The target was a bacterial glutaredoxin: MKKFTIYTTNVCPYCVRAKALFDRKGFAYDELNAEDAKIREEMLAKSGGMRTVPQIFLGHIHIGGCDELYALEKDGKLDGMVEG

The starting binder was a nanobody of 121 residues: QVQLVETGGGLVQPGGSLRLSCTASGFTFDDLSENWVRQAPGKGLEWLSSINQKVNLILYADSVKGRFTISRDNAKNTLYLQMNSLQPDDTAVYFCAKGNGIMTIRTMNYWGQGTQVTVSS

This is the structural model for those sequences.
Amino acid sequence: MKKFTIYTTNVCPYCVRAKALFDRKGFAYDELNAEDAKIREEMLAKSGGMRTVPQIFLGHIHIGGCDELYALEKDGKLDGMVEG
Amino acid sequence: QVQLVETGGGLVQPGGSLRLSCTASGFTFDDLSENWVRQAPGKGLEWLSSINQKVNLILYADSVKGRFTISRDNAKNTLYLQMNSLQPDDTAVYFCAKGNGIMTIRTMNYWGQGTQVTVSS
């Protein structure tokens, strides 16, 4: 099963909401805190320069933020993407 | 050098159909998602559909779900968009794009020049 990567900051309500979905679905994820400068540079490079959090990836796929993650769940796509 | 070329646009009456093609060349180690995006007159870019190389992930925007079908022919390295039940609001320049992003236009790194679709009585 594939693993998510989520970039967060210390105070981030949408990050909390995204992680709640991961936890509820039993999805594995690594959390990277973009208050660290090296992690922020990594997030910027992978997201095409997006500075907002969360930024969510599944392998090389850039999903986007919390809204995009929830849209995929609403469309029933996330389970298949994780098993994929 | 990488290149994406869209074809198949044109003028069509409301309710009509068109099939757009996008031929890709010059890509090495191509594990990129493939996407259709459109831009209506005076509007921003609107993501429409995504497909991955394995054809085990296919996504549609709600605005086109049920009317548009994305597909690809791996032998011809060609991406397609079948557009049915076209209405005047579908008038736009249609682009194919490749990148790591699905739904997220910022990470679609490679773009064609676009093909015009006009739906008019």

The site centred on a target strand containing I61, H62 and I63. The binder's CDR3 lay along it, with N100 and I102 forming backbone hydrogen bonds to target H62. CDR2 met the target's helical residues L72, K77 and M81, while CDR1 reached the target's H60 loop. Residues are numbered sequentially along each chain, without an antibody numbering scheme.

All structures were computed models, and all binding effects were predicted from them rather than measured. Each step was compared with the working design, the best obtained up to that point.

## Step 1: I102H + M103R

As a result of I102H + M103R, predicted affinity decreased. Binder I102 had rested against target I61 and I63, and binder M103 against target E68 and L72. The variant could not be placed reliably, so its contacts were unknown. More polar side chains probably suited this largely hydrophobic surface poorly, and the pair was dropped.

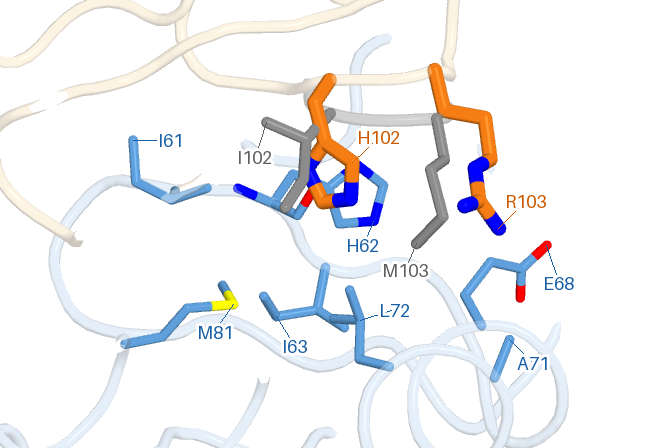
I102H + M103R near target I61, I63, E68 and L72, with old side chains gray, new ones orange and target residues blue. Dashes in these pictures mark polar contacts in a single prediction; the description keeps to bonds found in a majority of the models.

## Step 2: N56L + I102Q

Against the target, N56L + I102Q made for a far worse predicted binder. Binder N56 had made no lasting contact, whereas I102Q put an amide where hydrocarbon had met the target's isoleucines. That mismatch was the likelier cause, but no dependable complex emerged to support it. Neither substitution was kept.

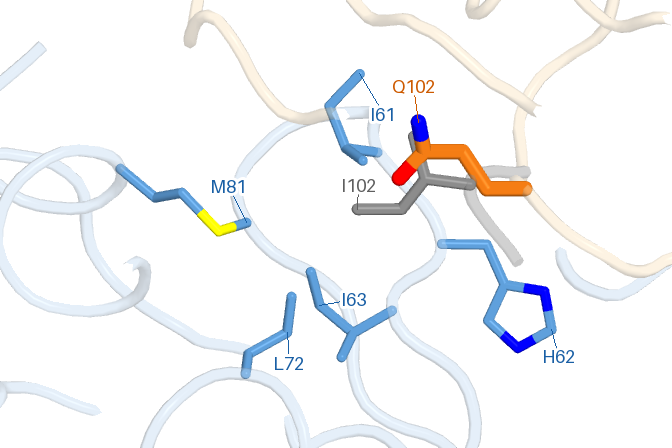
I102Q beside target I61, H62 and I63.

## Step 3: L57Y + R106W

After L57Y + R106W, modelled binding was reduced. Binder L57 had touched target M81, while binder R106 had lain against target M50 and hydrogen-bonded to the backbone of target G48. The aromatic replacements may have been too bulky, although their placement was uncertain. The starting design remained in use.

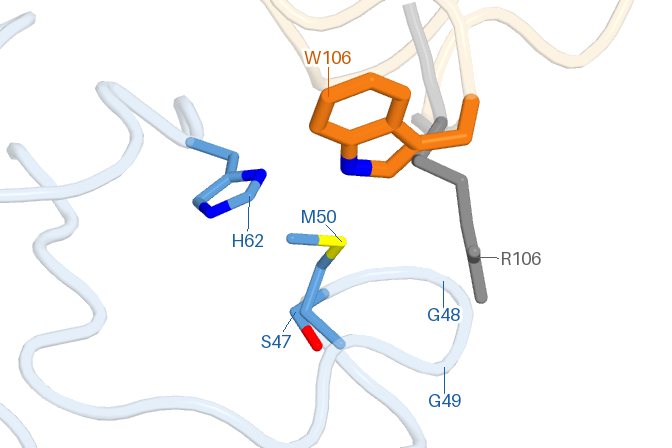
R106W near target S47, G48 and M50.

## Step 4: I102S + M103F

With I102S + M103F present, the binder's hold was expected to loosen greatly. Serine is too small and polar to cover target I61 and I63 as isoleucine had, and phenylalanine may have adapted less readily than methionine to target E68 and L72. The variant had no trustworthy bound structure and was discarded.

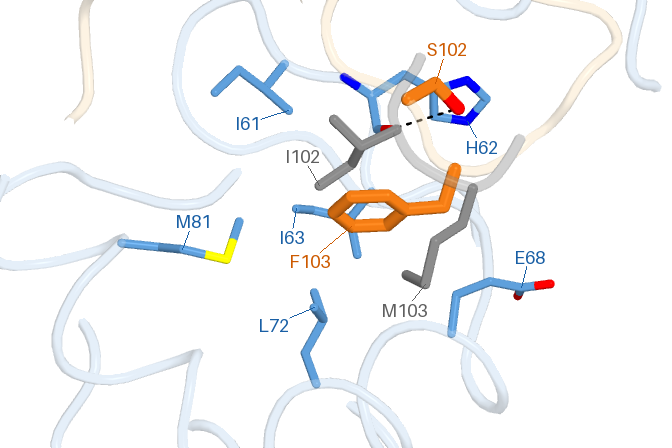
I102S + M103F with target I61, I63, E68 and L72.

## Step 5: I102S + R106T

As a result of I102S + R106T, computed affinity fell sharply. Both side chains became shorter, presumably withdrawing from target I61, I63 and M50, though the new arrangement was unresolved. The pair was rejected. Every variant with a polar residue at binder position 102 had now fared worse, but always alongside a second substitution.

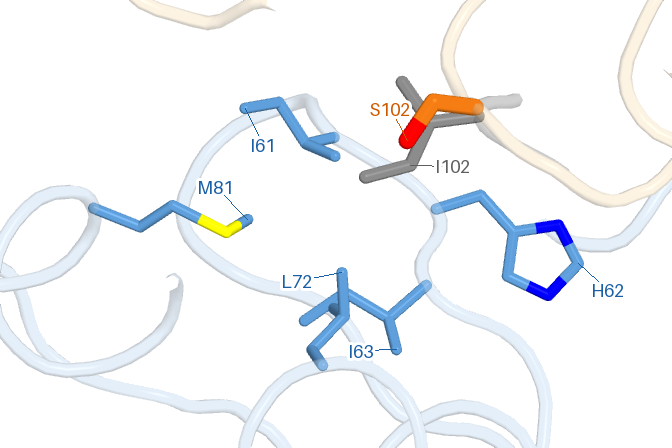
I102S laid onto the earlier design's pose, beside target I61, H62 and I63.

## Step 6: D31P + L59G

D31P + L59G made for a much poorer binder in the prediction. Binder D31 had contacted target H60, partly through a backbone hydrogen bond, and binder L59 had leaned on target L72 and K77. Proline restricts the backbone and glycine removes the side chain, so either could have been responsible. No convincing complex was obtained, and the working design stayed as it was.

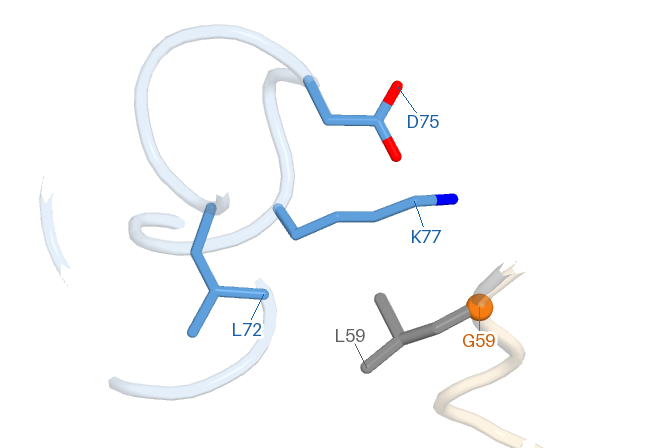
L59G superimposed on the earlier design's pose, near target L72, D75 and K77.

## Step 7: N100I

After N100I, predicted binding improved. Like the asparagine, binder I100 touched target H60 and paired with the backbone of target H62, but it also packed against H62. A branched hydrocarbon plausibly covered these histidines better than an amide had. Elsewhere, binder V55 gained contact with target K2 and I61. N100I entered the working design.

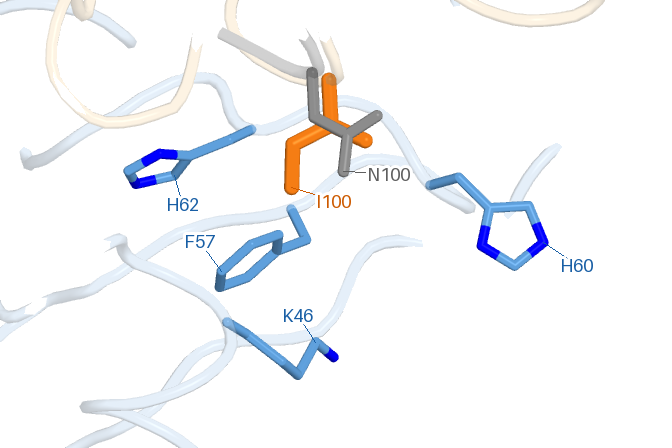
N100I among target K46, F57, H60 and H62.

## Step 8: G101L + R106S

With G101L + R106S in place, the modelled hold loosened severely. Binder G101 had only grazed target H62, but it sat between the residues bonded to that histidine's backbone. Leucine may have crowded this pairing, while serine at binder position 106 probably fell short of target M50. The variant found no reliable orientation and was set aside.

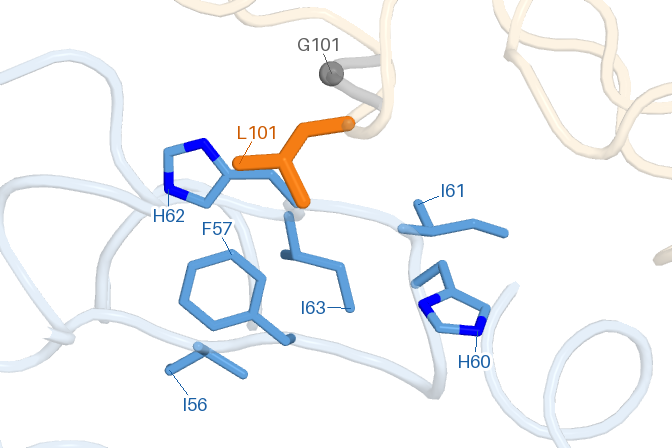
G101L laid onto the earlier design's pose, near target F57, I61 and H62.

## Step 9: V55H + G101N

As a result of V55H + G101N, predicted affinity dropped steeply. Binder V55 had nestled among target K2, I61 and M81, where a polar ring may have been unwelcome, and binder position 101 again acquired a side chain. The new contacts could not be established, nor the two effects separated. Neither change was retained.

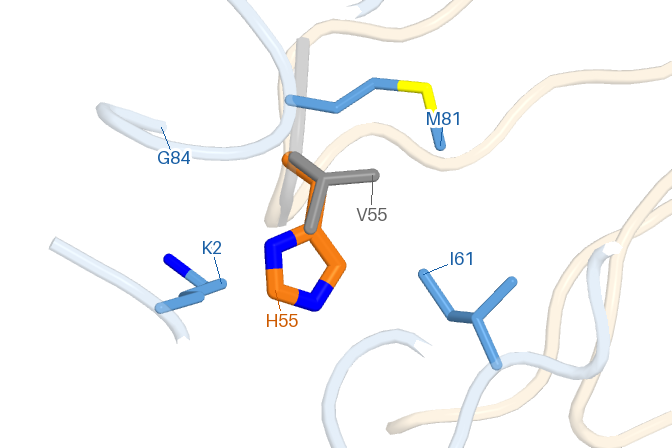
V55H overlaid on the earlier design's pose, with target K2, I61 and M81.

## Step 10: L32Y + V55M

Against the target, L32Y + V55M made for a better predicted binder. Binder M55 kept valine's contacts with target I61 and M81 and exchanged target K2 for L58, suggesting that a longer, flexible side chain filled this hydrophobic patch better. Binder D31 also regained its backbone hydrogen bond to target H60. Binder position 32 made no consistent contact before or after, although tyrosine could have helped indirectly. Both substitutions were carried forward.

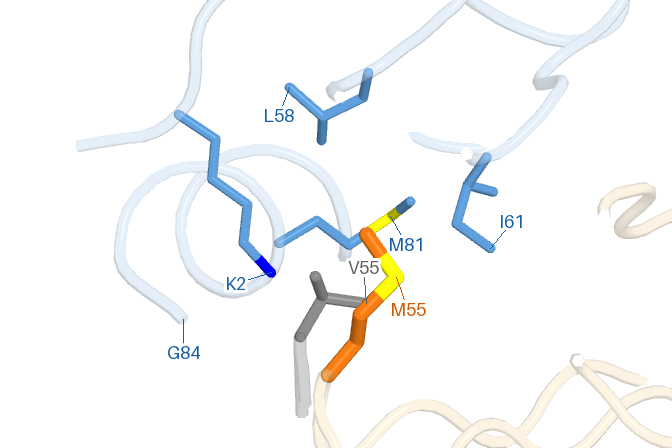
V55M among target K2, L58, I61 and M81.

## Step 11: N52H + L57V

After N52H + L57V, computed binding improved. Binder N52 had scarcely reached target I61, whereas histidine settled against it, perhaps because a ring offers a broader surface. Binder V57 met target K77 and M81 as leucine had. In addition, binder M55 picked up target K2, and binder T104 recovered a hydrogen bond to the backbone of target I63. The pair joined the working design.

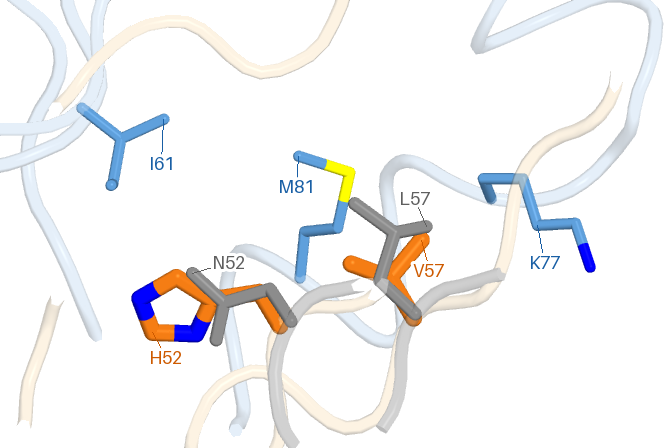
N52H + L57V with target I61, K77 and M81.

## Step 12: T107Q

With T107Q present, the binder's hold was predicted to loosen. Glutamine preserved threonine's contacts with target S47 and H62 and added a hydrogen bond to the backbone of target K46. However, binder I100 and T104 no longer packed against target H62, and T104 lost its bond to target I63. The longer side chain apparently won its extra bond at its neighbours' expense, and threonine stayed.

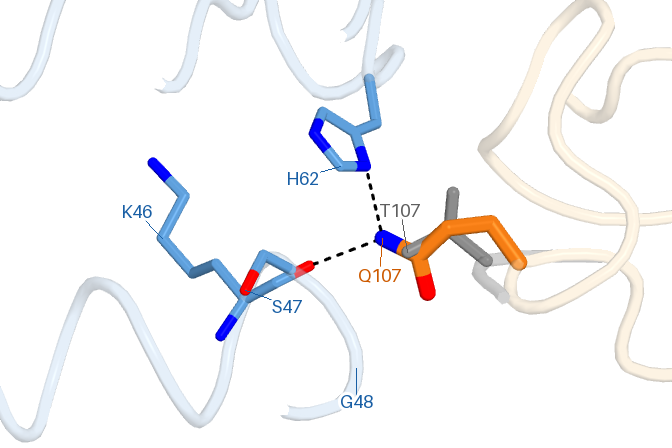
T107Q beside target K46, S47 and H62.

## Step 13: V57L

With the reversion V57L, predicted affinity held about level. Leucine touched target K77 and M81 just as valine had, although binder M55 lost contact with target K2. Because this step undid half of step 11 with little effect, N52H was the probable source of that earlier gain. The working design kept V57.

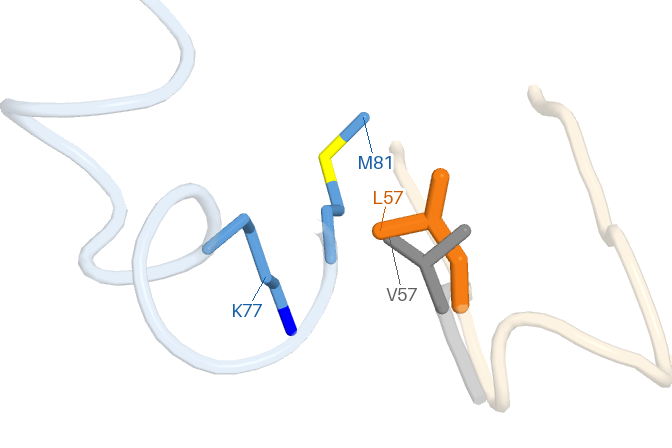
V57L next to target K77 and M81.

## Step 14: I102L

Against the target, I102L made for an essentially unchanged binder in the prediction. Leucine retained the contact with target I61 and the backbone bond to target H62, but no longer reached target I63. Hydrophobic bulk therefore seemed to matter more here than exact branching. Isoleucine remained in the working design.

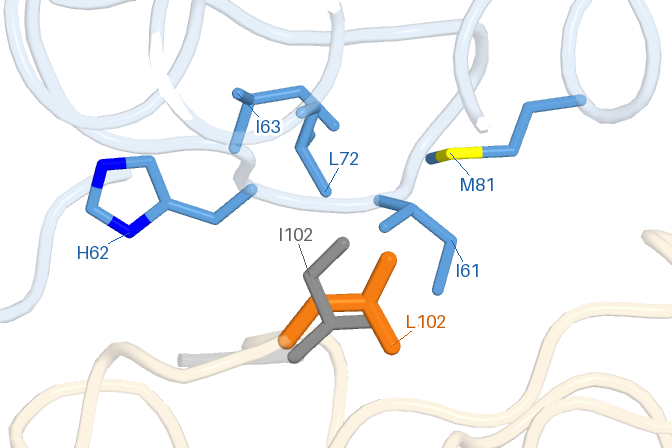
I102L alongside target I61, H62 and I63.

## Step 15: G101L

After G101L alone, modelled binding was greatly reduced, and the variant was rejected. This time the loss could be assigned to binder position 101. Glycine's faint contact with target H62 did not explain it, and the leucine variant gave no dependable structure. Lack of room, or a backbone shape that favors glycine, was a reasonable inference.

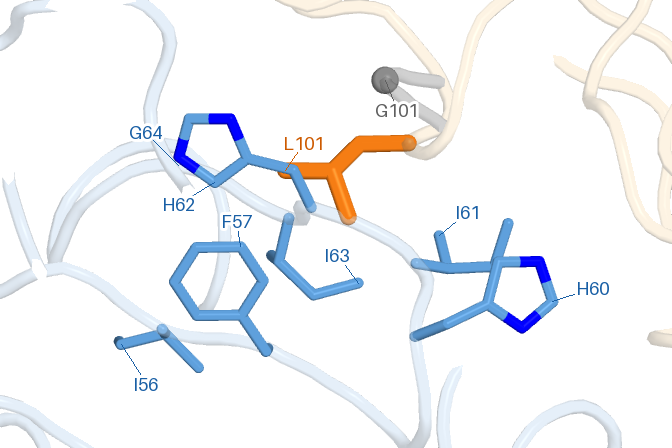
G101L placed on the earlier design's pose, near target F57, H62 and I63.

## Step 16: V57D + T107H

With V57D + T107H in place, the expected hold became far weaker. Aspartate might have paired with target K77, but it also brought charge to where valine had met target M81. Histidine may have been too large for threonine's place by target S47 and H62, as glutamine seemed to be. The bound arrangement was uncertain, and both substitutions were dropped.

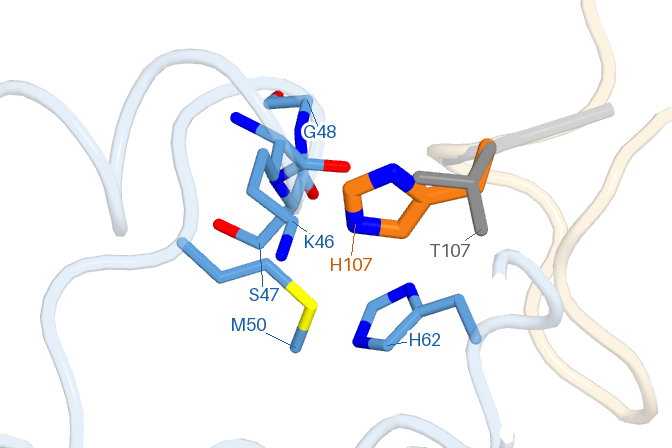
T107H laid onto the earlier design's pose, near target S47, M50 and H62.

## Step 17: G101I

As a result of G101I, predicted affinity decreased markedly. Where glycine had brushed target H62, isoleucine, like leucine, yielded no credible complex. This strengthened the inference that the loop could not accept a bulky side chain here while pairing with the target strand. Glycine was kept.

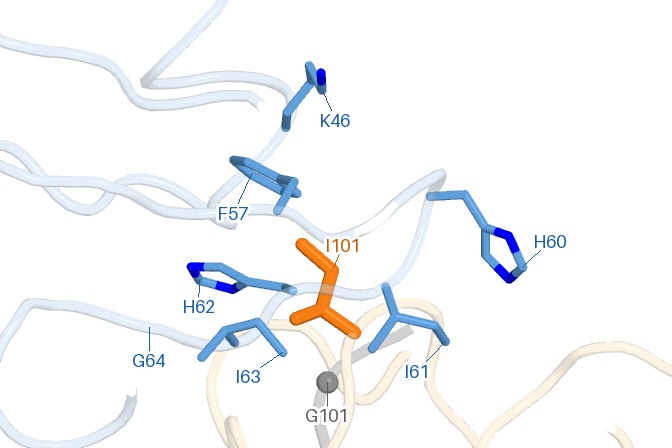
G101I superimposed on the earlier design's pose, near target F57, H60 and H62.

## The final design

The best design was the one reached in step 11, carrying L32Y + N52H + V55M + L57V + N100I: QVQLVETGGGLVQPGGSLRLSCTASGFTFDDYSENWVRQAPGKGLEWLSSIHQKMNVILYADSVKGRFTISRDNAKNTLYLQMNSLQPDDTAVYFCAKGIGIMTIRTMNYWGQGTQVTVSS

It was predicted to bind far better than the starting nanobody, with moderate confidence in its modelled interface.

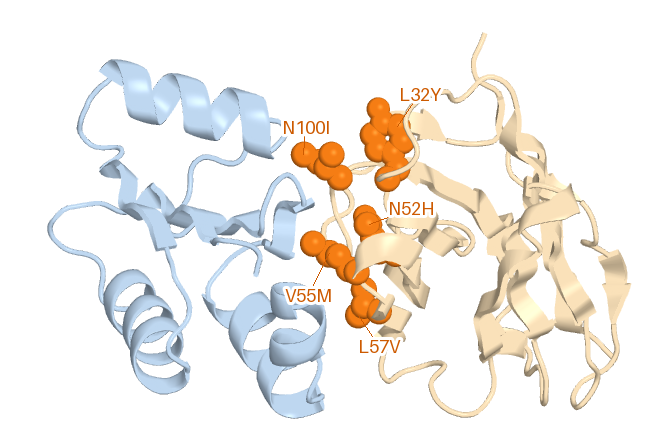
The final complex, with the target pale blue, the binder pale orange and side chains that differ from the start as orange spheres.

## What the target wanted

The predictions favored a CDR3 that paired with the backbone of target H62 through hydrophobic residues flanking a glycine: isoleucine at binder position 100, G101, and isoleucine or leucine at 102. Compact threonines at binder positions 104 and 107 added hydrogen bonds to the same strand.

In CDR2, the favored designs covered target L58, I61, K77 and M81 with histidine at binder position 52, methionine at 55 (introduced together with Y32) and valine or leucine at 57. Binder D31, L59, M103 and R106 also lined the interface, but were replaced only in pairs, so their individual importance remained open.

The predictions most clearly disfavored bulk at binder position 101 and the longer glutamine at 107. Paired substitutions also argued, less directly, against polar residues at 102 and a negative charge or aromatic ring at 57.